# Shaping a minibinder against a CdiI immunity protein domain

The target is a CdiI immunity protein domain-containing protein from Enterobacterales, and the sequence may cover just one domain.

Target sequence: MFSRLIRGWGNKPEKQYPALTGMLRVFLSCHHDDFGNTLEEMLQSYVTHHMPVMEARNEISILLQNENDDELNIIMSAIAGDEFRPAPWGETWRSFLIKAMTTLRIENES

Starting binder, 91 residues: MKKFSKGEKEKEEEKRIKLAKRYEKKIKILIELIKEHIKDSEKSIAKTIEKKFKKYEKAFEKNPLGELEEAKEIFEEVKKLFAKVIKSNSQ

The site combines a helical stretch from target Lys15 to Phe27 with nearby residues, including target His50, Met51, Pro52 and Glu55. Binder helices 1 and 3 lie against it.

All structures and binding effects here are computed predictions, with no experimental measurement behind them. Each step mutates the template, meaning the best binder so far, and mutations carry forward only when they improve on it.

## Helix 1 beside target Val26

Step 1 introduces p.Lys26Tyr and p.Leu33Ile. Versus the starting design, this variant is predicted to be the stronger binder, and it becomes the template. Binder Lys26 touched only target Val26, whereas tyrosine also reaches target Cys30 and hydrogen-bonds to target Ser29. Binder Ile33, like the leucine before it, rests on target Pro18 and Thr21. Binder Phe75 and Phe82 also gain contacts, so a closer overall fit may be responsible.

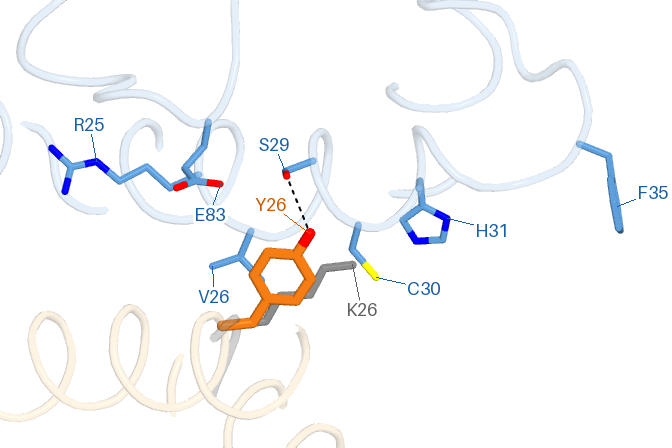
Binder p.Lys26Tyr near target Val26, Ser29 and Cys30, with the old side chain gray, the new one orange and target residues blue. In every panel, a dashed line is a polar contact in that particular model; the text goes by what most predictions agree on, which may be fewer bonds.

Step 2, p.Leu30Val with p.Phe75Tyr, confers greatly diminished predicted binding. Both binder positions still meet target Val26, but 75, on helix 3, loses target Cys30. Shortening one side chain and adding a hydroxyl to the other may spoil a snug nonpolar cluster.

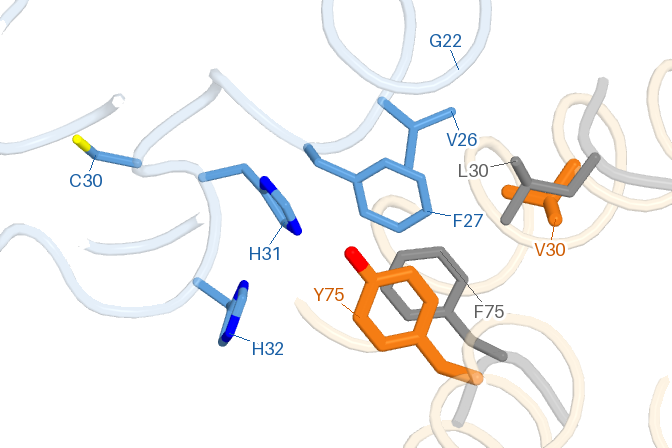
Binder p.Leu30Val and p.Phe75Tyr near target Val26, Phe27 and Cys30.

Step 3, p.Ile29Leu with p.Gln91Phe, destabilizes the modelled complex. Binder Ile29 lay against target Arg25 and Val26, and leucine keeps only the latter. Binder position 91 has no lasting contact either way, which points tentatively to the altered branching at 29.

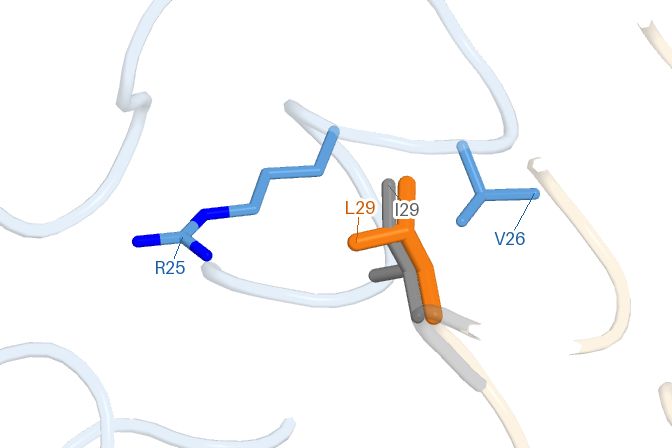
Binder p.Ile29Leu beside target Arg25 and Val26.

## Helix 3 and its neighbours across the site

Step 4 combines p.Glu36Ile, p.Phe82Met and p.Ile86Asp. The variant is predicted to be a far weaker binder, with no reliable placement on the target. In the template, binder Glu36 touches target Lys15, binder Phe82 covers target Gly22 and Pro52, and binder Ile86 sits among target Pro18, Ala19, Pro52 and Glu55. Aspartate there would be poorly solvated and close to a like charge, a plausible contributor.

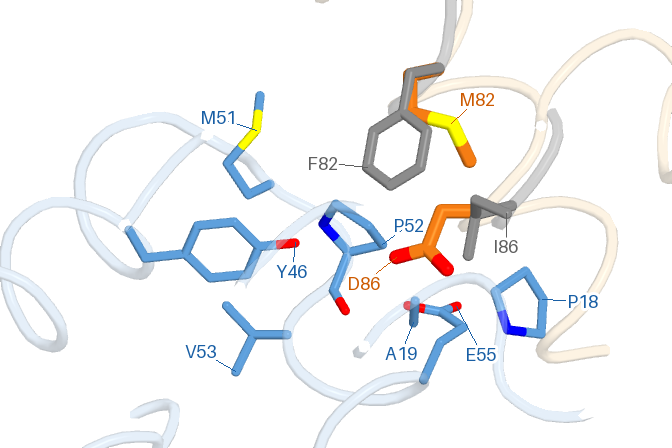
Binder p.Phe82Met and p.Ile86Asp on the template's pose, near target Pro18, Ala19, Pro52 and Glu55.

Step 5 brings p.Leu30Met, p.Phe75Lys and p.Phe82Val, which sharply diminish predicted binding. The variant's position is too uncertain to read contacts from. It gives up two rings that covered target Val26, Cys30, Gly22 and Pro52, so lost nonpolar packing is a reasonable guess.

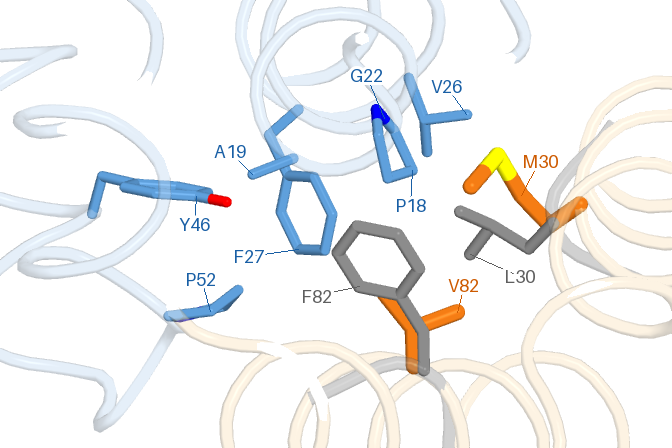
Binder p.Phe82Val and p.Leu30Met on the template's pose, near target Gly22, Val26 and Pro52.

Step 6, p.Lys79Glu with p.Lys87Arg, leaves the complex about as stable in the model. Binder position 79 trades a glancing contact with target Met51 for one with target Phe27. Binder Arg87 keeps the lysine's hydrogen bond to the target His50 backbone and adds one to the target Met51 backbone, without a net gain.

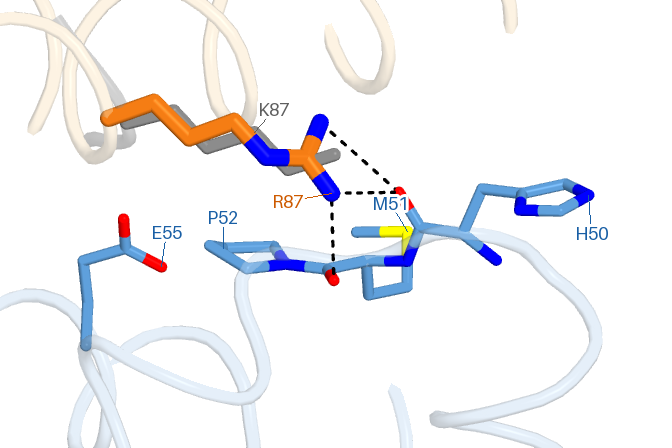
Binder p.Lys87Arg beside target His50, Met51, Pro52 and Glu55.

Step 7 pairs p.Leu30Lys with p.Glu36Arg. The variant is predicted to bind much more weakly than the template, and no dependable pose emerges. Lysine would bring charge to where binder Leu30 met target Val26, while arginine could repel target Lys15. Either could be costly.

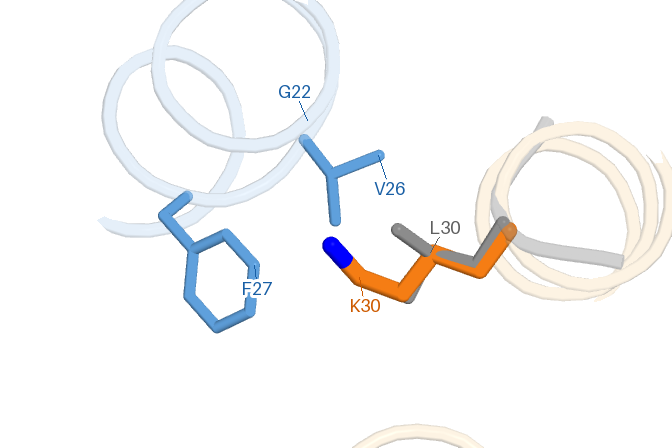
Binder p.Leu30Lys on the template's pose, near target Gly22, Val26 and Phe27.

## The rim and the packing within it

Step 8, p.Tyr26Lys with p.Lys84Ile, confers essentially no change in predicted binding. Restoring binder Lys26 keeps target Val26 but gives up target Ser29 and Cys30. Binder position 84 stays clear of the target, and binder Ile29 picks up target Glu83. The tyrosine therefore looks dispensable, hinting that binder Ile33 mattered in step 1, although it is never tested alone.

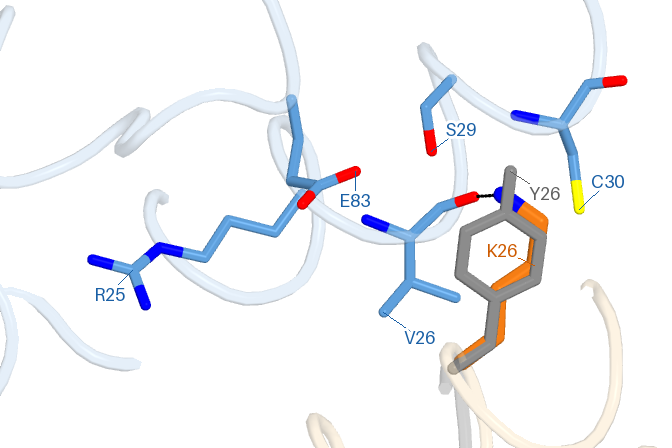
Binder p.Tyr26Lys near target Val26, Ser29 and Cys30.

Step 9 makes p.Lys25His, p.Tyr26His and p.Ser90Leu, leaving the modelled complex roughly unchanged in stability. Binder His25 replaces a salt bridge to target Glu83 with a hydrogen bond, and binder His26 retains the bond to target Ser29. Binder Leu90 touches target Glu55 without the serine's hydrogen bond. These edge positions seem accommodating.

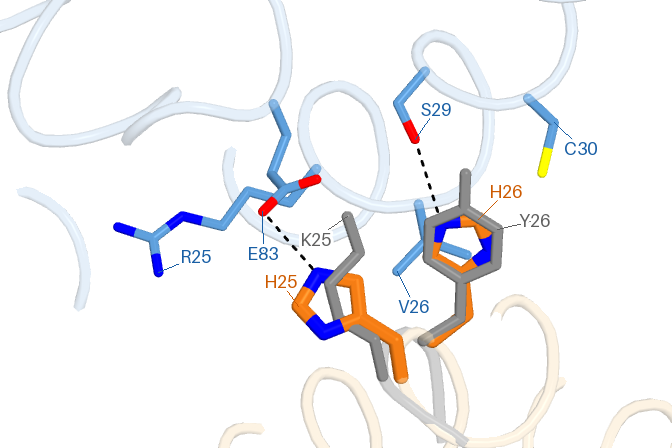
Binder p.Tyr26His and p.Lys25His near target Val26, Ser29 and Glu83.

Step 10 tries p.Arg22Tyr and p.Ile86Met. The variant is predicted to bind about as well as the template. Binder position 22 loses its salt bridge to target Asp33 and merely brushes target His32. Binder Met86 lets go of target Glu55 but retains target Pro18, Ala19 and Pro52, suggesting that a flexible nonpolar chain suffices.

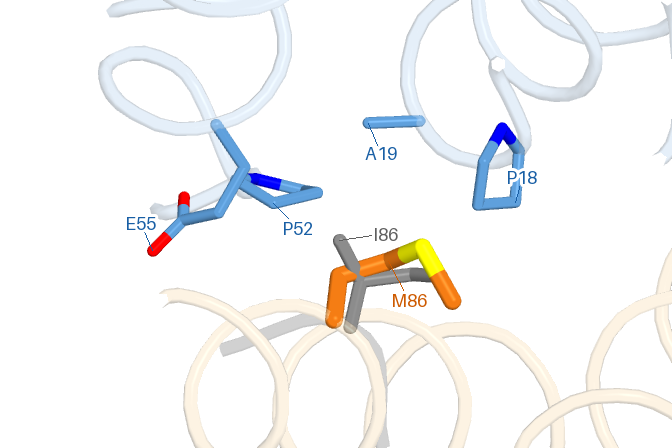
Binder p.Ile86Met among target Pro18, Ala19, Pro52 and Glu55.

Step 11, p.Leu30Lys with p.Ser90Gly, greatly reduces predicted binding, and the binder cannot be placed reliably. Glycine removes the hydrogen bond to target Glu55 and may loosen the helix. However, step 9 tolerates losing that bond, so suspicion falls on the charge beside target Val26, shared with step 7.

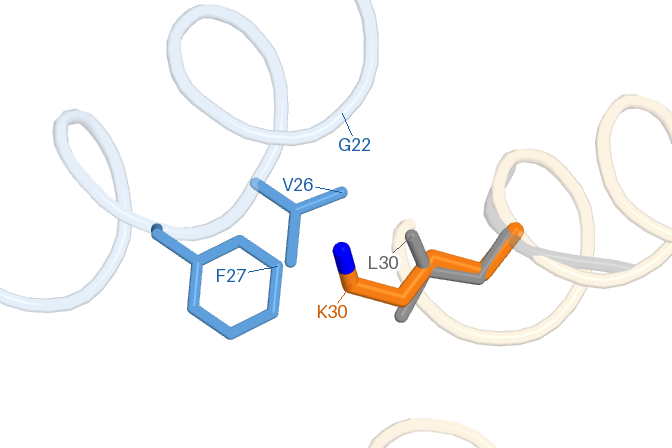
Binder p.Leu30Lys on the template's pose, beside target Gly22, Val26 and Phe27.

Step 12 combines p.Arg22Lys, p.Lys79Tyr and p.Ala83Ser, strongly destabilizing the modelled complex. Binder Lys22 preserves the salt bridge to target Asp33, and binder Tyr79 leans more fully on target Met51. Binder Ser83, where alanine only grazed the target, hydrogen-bonds to the target His50 backbone, while binder Lys87 loses its bond there. Crowding at this loop is possible, but the contacts hardly explain so large a loss.

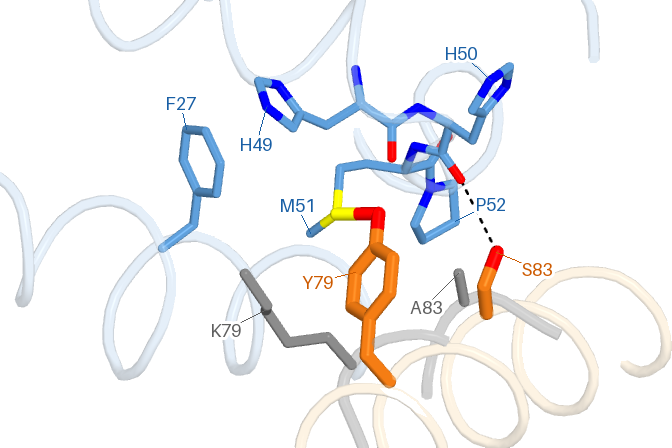
Binder p.Lys79Tyr and p.Ala83Ser near target His50, Met51 and Pro52.

Step 13 introduces p.His37Arg, p.Phe82Asn and p.Ile86Phe. The variant is predicted to be a much weaker binder. Binder Arg37 keeps the histidine's contacts with target Pro18 and the target Lys15 backbone, and binder Phe86 keeps the isoleucine's partners. Binder Asn82, however, loses target Gly22 and scarcely reaches target Pro52, while binder Lys87 disengages. A missing ring at 82 and extra bulk at 86 may both unseat helix 3.

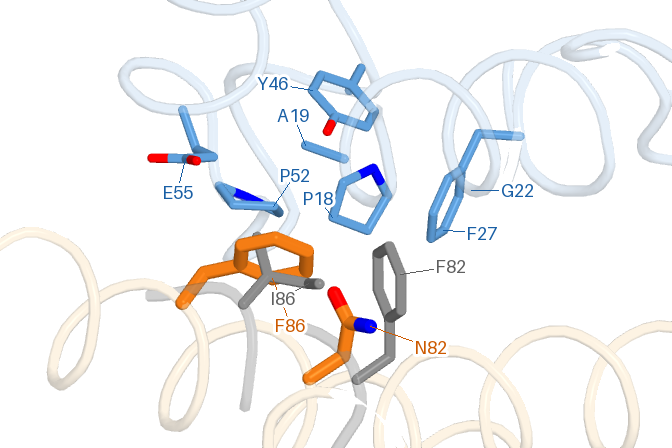
Binder p.Ile86Phe and p.Phe82Asn near target Pro18, Gly22 and Pro52.

Step 14, with p.Arg22Phe, p.Lys25Glu and p.Ile33Thr, confers far poorer predicted binding and yields no trustworthy pose. The binder gives up the basic partners of target Asp33 and Glu83, though steps 9 and 10 tolerate each loss separately. Likelier causes are repulsion from target Glu83, or threonine covering target Pro18 and Thr21 less well.

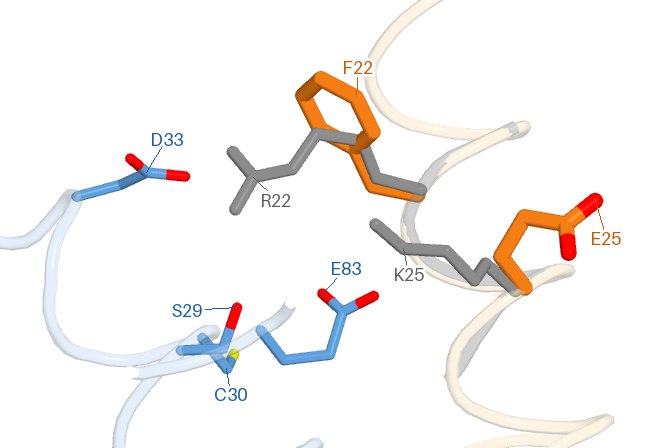
Binder p.Arg22Phe and p.Lys25Glu on the template's pose, near target Asp33 and Glu83.

## Around target Met51 and the outer surface

Step 15 makes p.Lys79Ala, p.Phe82Tyr and p.Lys87Arg. Together they stabilize the modelled complex, and this variant becomes the template. Binder Ala79 settles against target Met51, which lysine only grazed. Binder Tyr82 keeps target Gly22 and Pro52, adds target Met51, and hydrogen-bonds to target Tyr46 and the target Ala19 backbone. Binder Arg87 again bonds to two backbone positions. On helix 1, binder Arg22 switches from target Asp33 to Asp34, and binder Tyr26 leaves target Ser29.

A ring that preserves packing while satisfying polar groups is an appealing explanation, especially as arginine brings no net gain in step 6. Still, no variant isolates it.

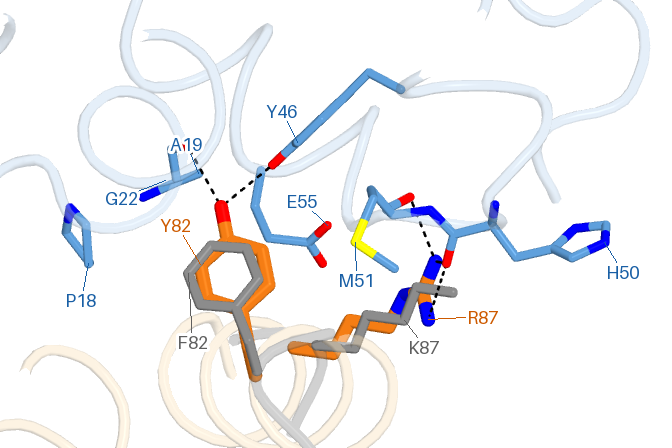
Binder p.Phe82Tyr and p.Lys87Arg near target Ala19, Tyr46, His50 and Met51.

Step 16 pairs p.Lys9Arg with p.Glu32Asp. The variant is predicted to be about as good a binder as the new template. Both mutations conserve charge at positions without lasting target contact, and small shifts elsewhere bring no evident benefit.

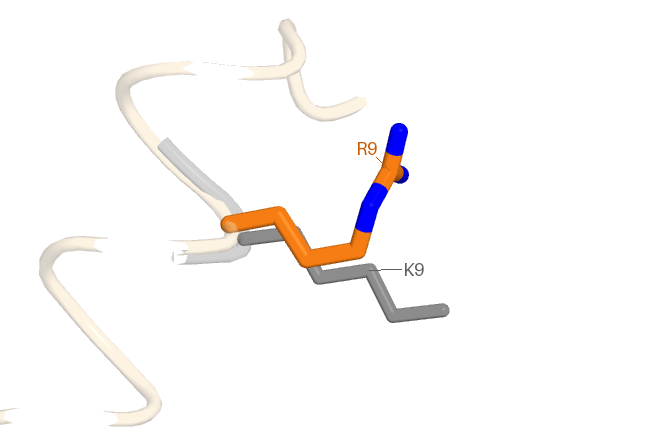
Binder p.Lys9Arg, with no target residue close enough to draw.

Step 17, with p.Glu36Asp, p.Glu77Met and p.Lys84Glu, confers little change in predicted binding. Binder Asp36 adds a salt bridge to the existing contact with target Lys15, while binder positions 77 and 84 stay off the interface. Water may compete with this ion pair, limiting its value.

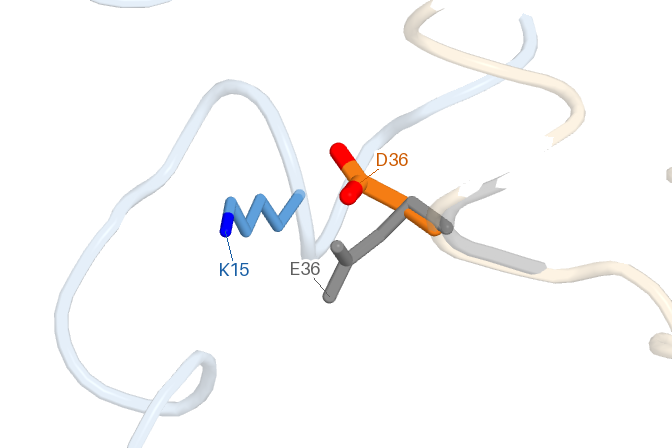
Binder p.Glu36Asp beside target Lys15.

Step 18 combines p.Lys9Arg, p.Leu19Arg and p.Glu69Lys, leaving the modelled complex about as stable. Binder Arg19 forms a salt bridge with target Asp34, which leucine only skimmed, but binder Arg22 loses its packing there, perhaps cancelling any benefit. The other two positions make no lasting target contact.

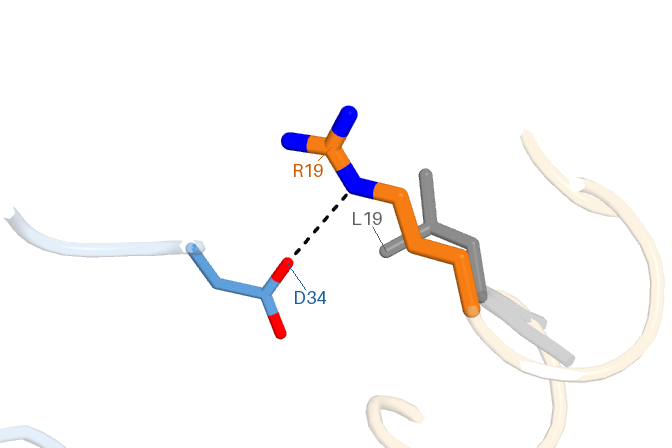
Binder p.Leu19Arg beside target Asp34.

## The interface as a whole

The best design comes from step 15 and carries p.Lys26Tyr, p.Leu33Ile, p.Lys79Ala, p.Phe82Tyr and p.Lys87Arg. It is predicted to bind better than the starting design, with a confidently modelled interface.

Final sequence: MKKFSKGEKEKEEEKRIKLAKRYEKYIKILIEIIKEHIKDSEKSIAKTIEKKFKKYEKAFEKNPLGELEEAKEIFEEVAKLYAKVIRSNSQ

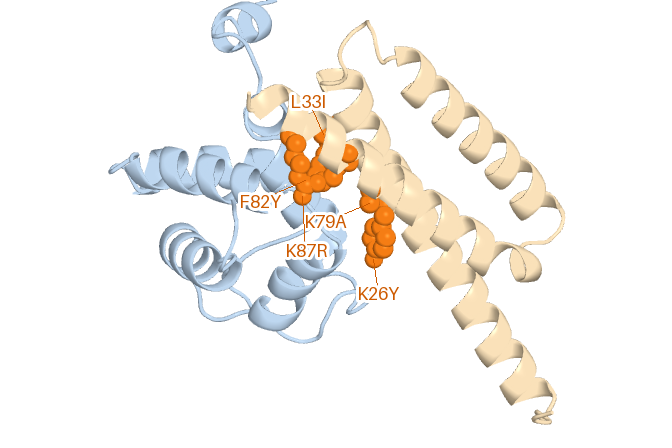
The whole final complex, with the target pale blue, the binder pale orange and side chains that differ from the start as orange spheres.

The predictions favor a nonpolar centre, though mutations always come in groups, so individual roles remain inferred. On the binder, Ile29, Leu30 and Phe75 surround target Val26, Ile33 covers target Pro18 and Thr21, and isoleucine or methionine at 86 meets target Pro18, Ala19 and Pro52. Binder position 82 favors an aromatic ring, with tyrosine able to bond to target Ala19 and Tyr46. Alanines at binder 79 and 83 fit beside target Met51, and lysine or arginine at binder 87 reaches the neighbouring backbone.

The rim, including binder positions 22, 26 and 90, accepts more variety, and extra salt bridges at the edges bring little predicted gain. The models argue against replacing binder Leu30, removing the ring at binder 82, putting charge into the nonpolar centre, or facing a charged target residue with a like charge.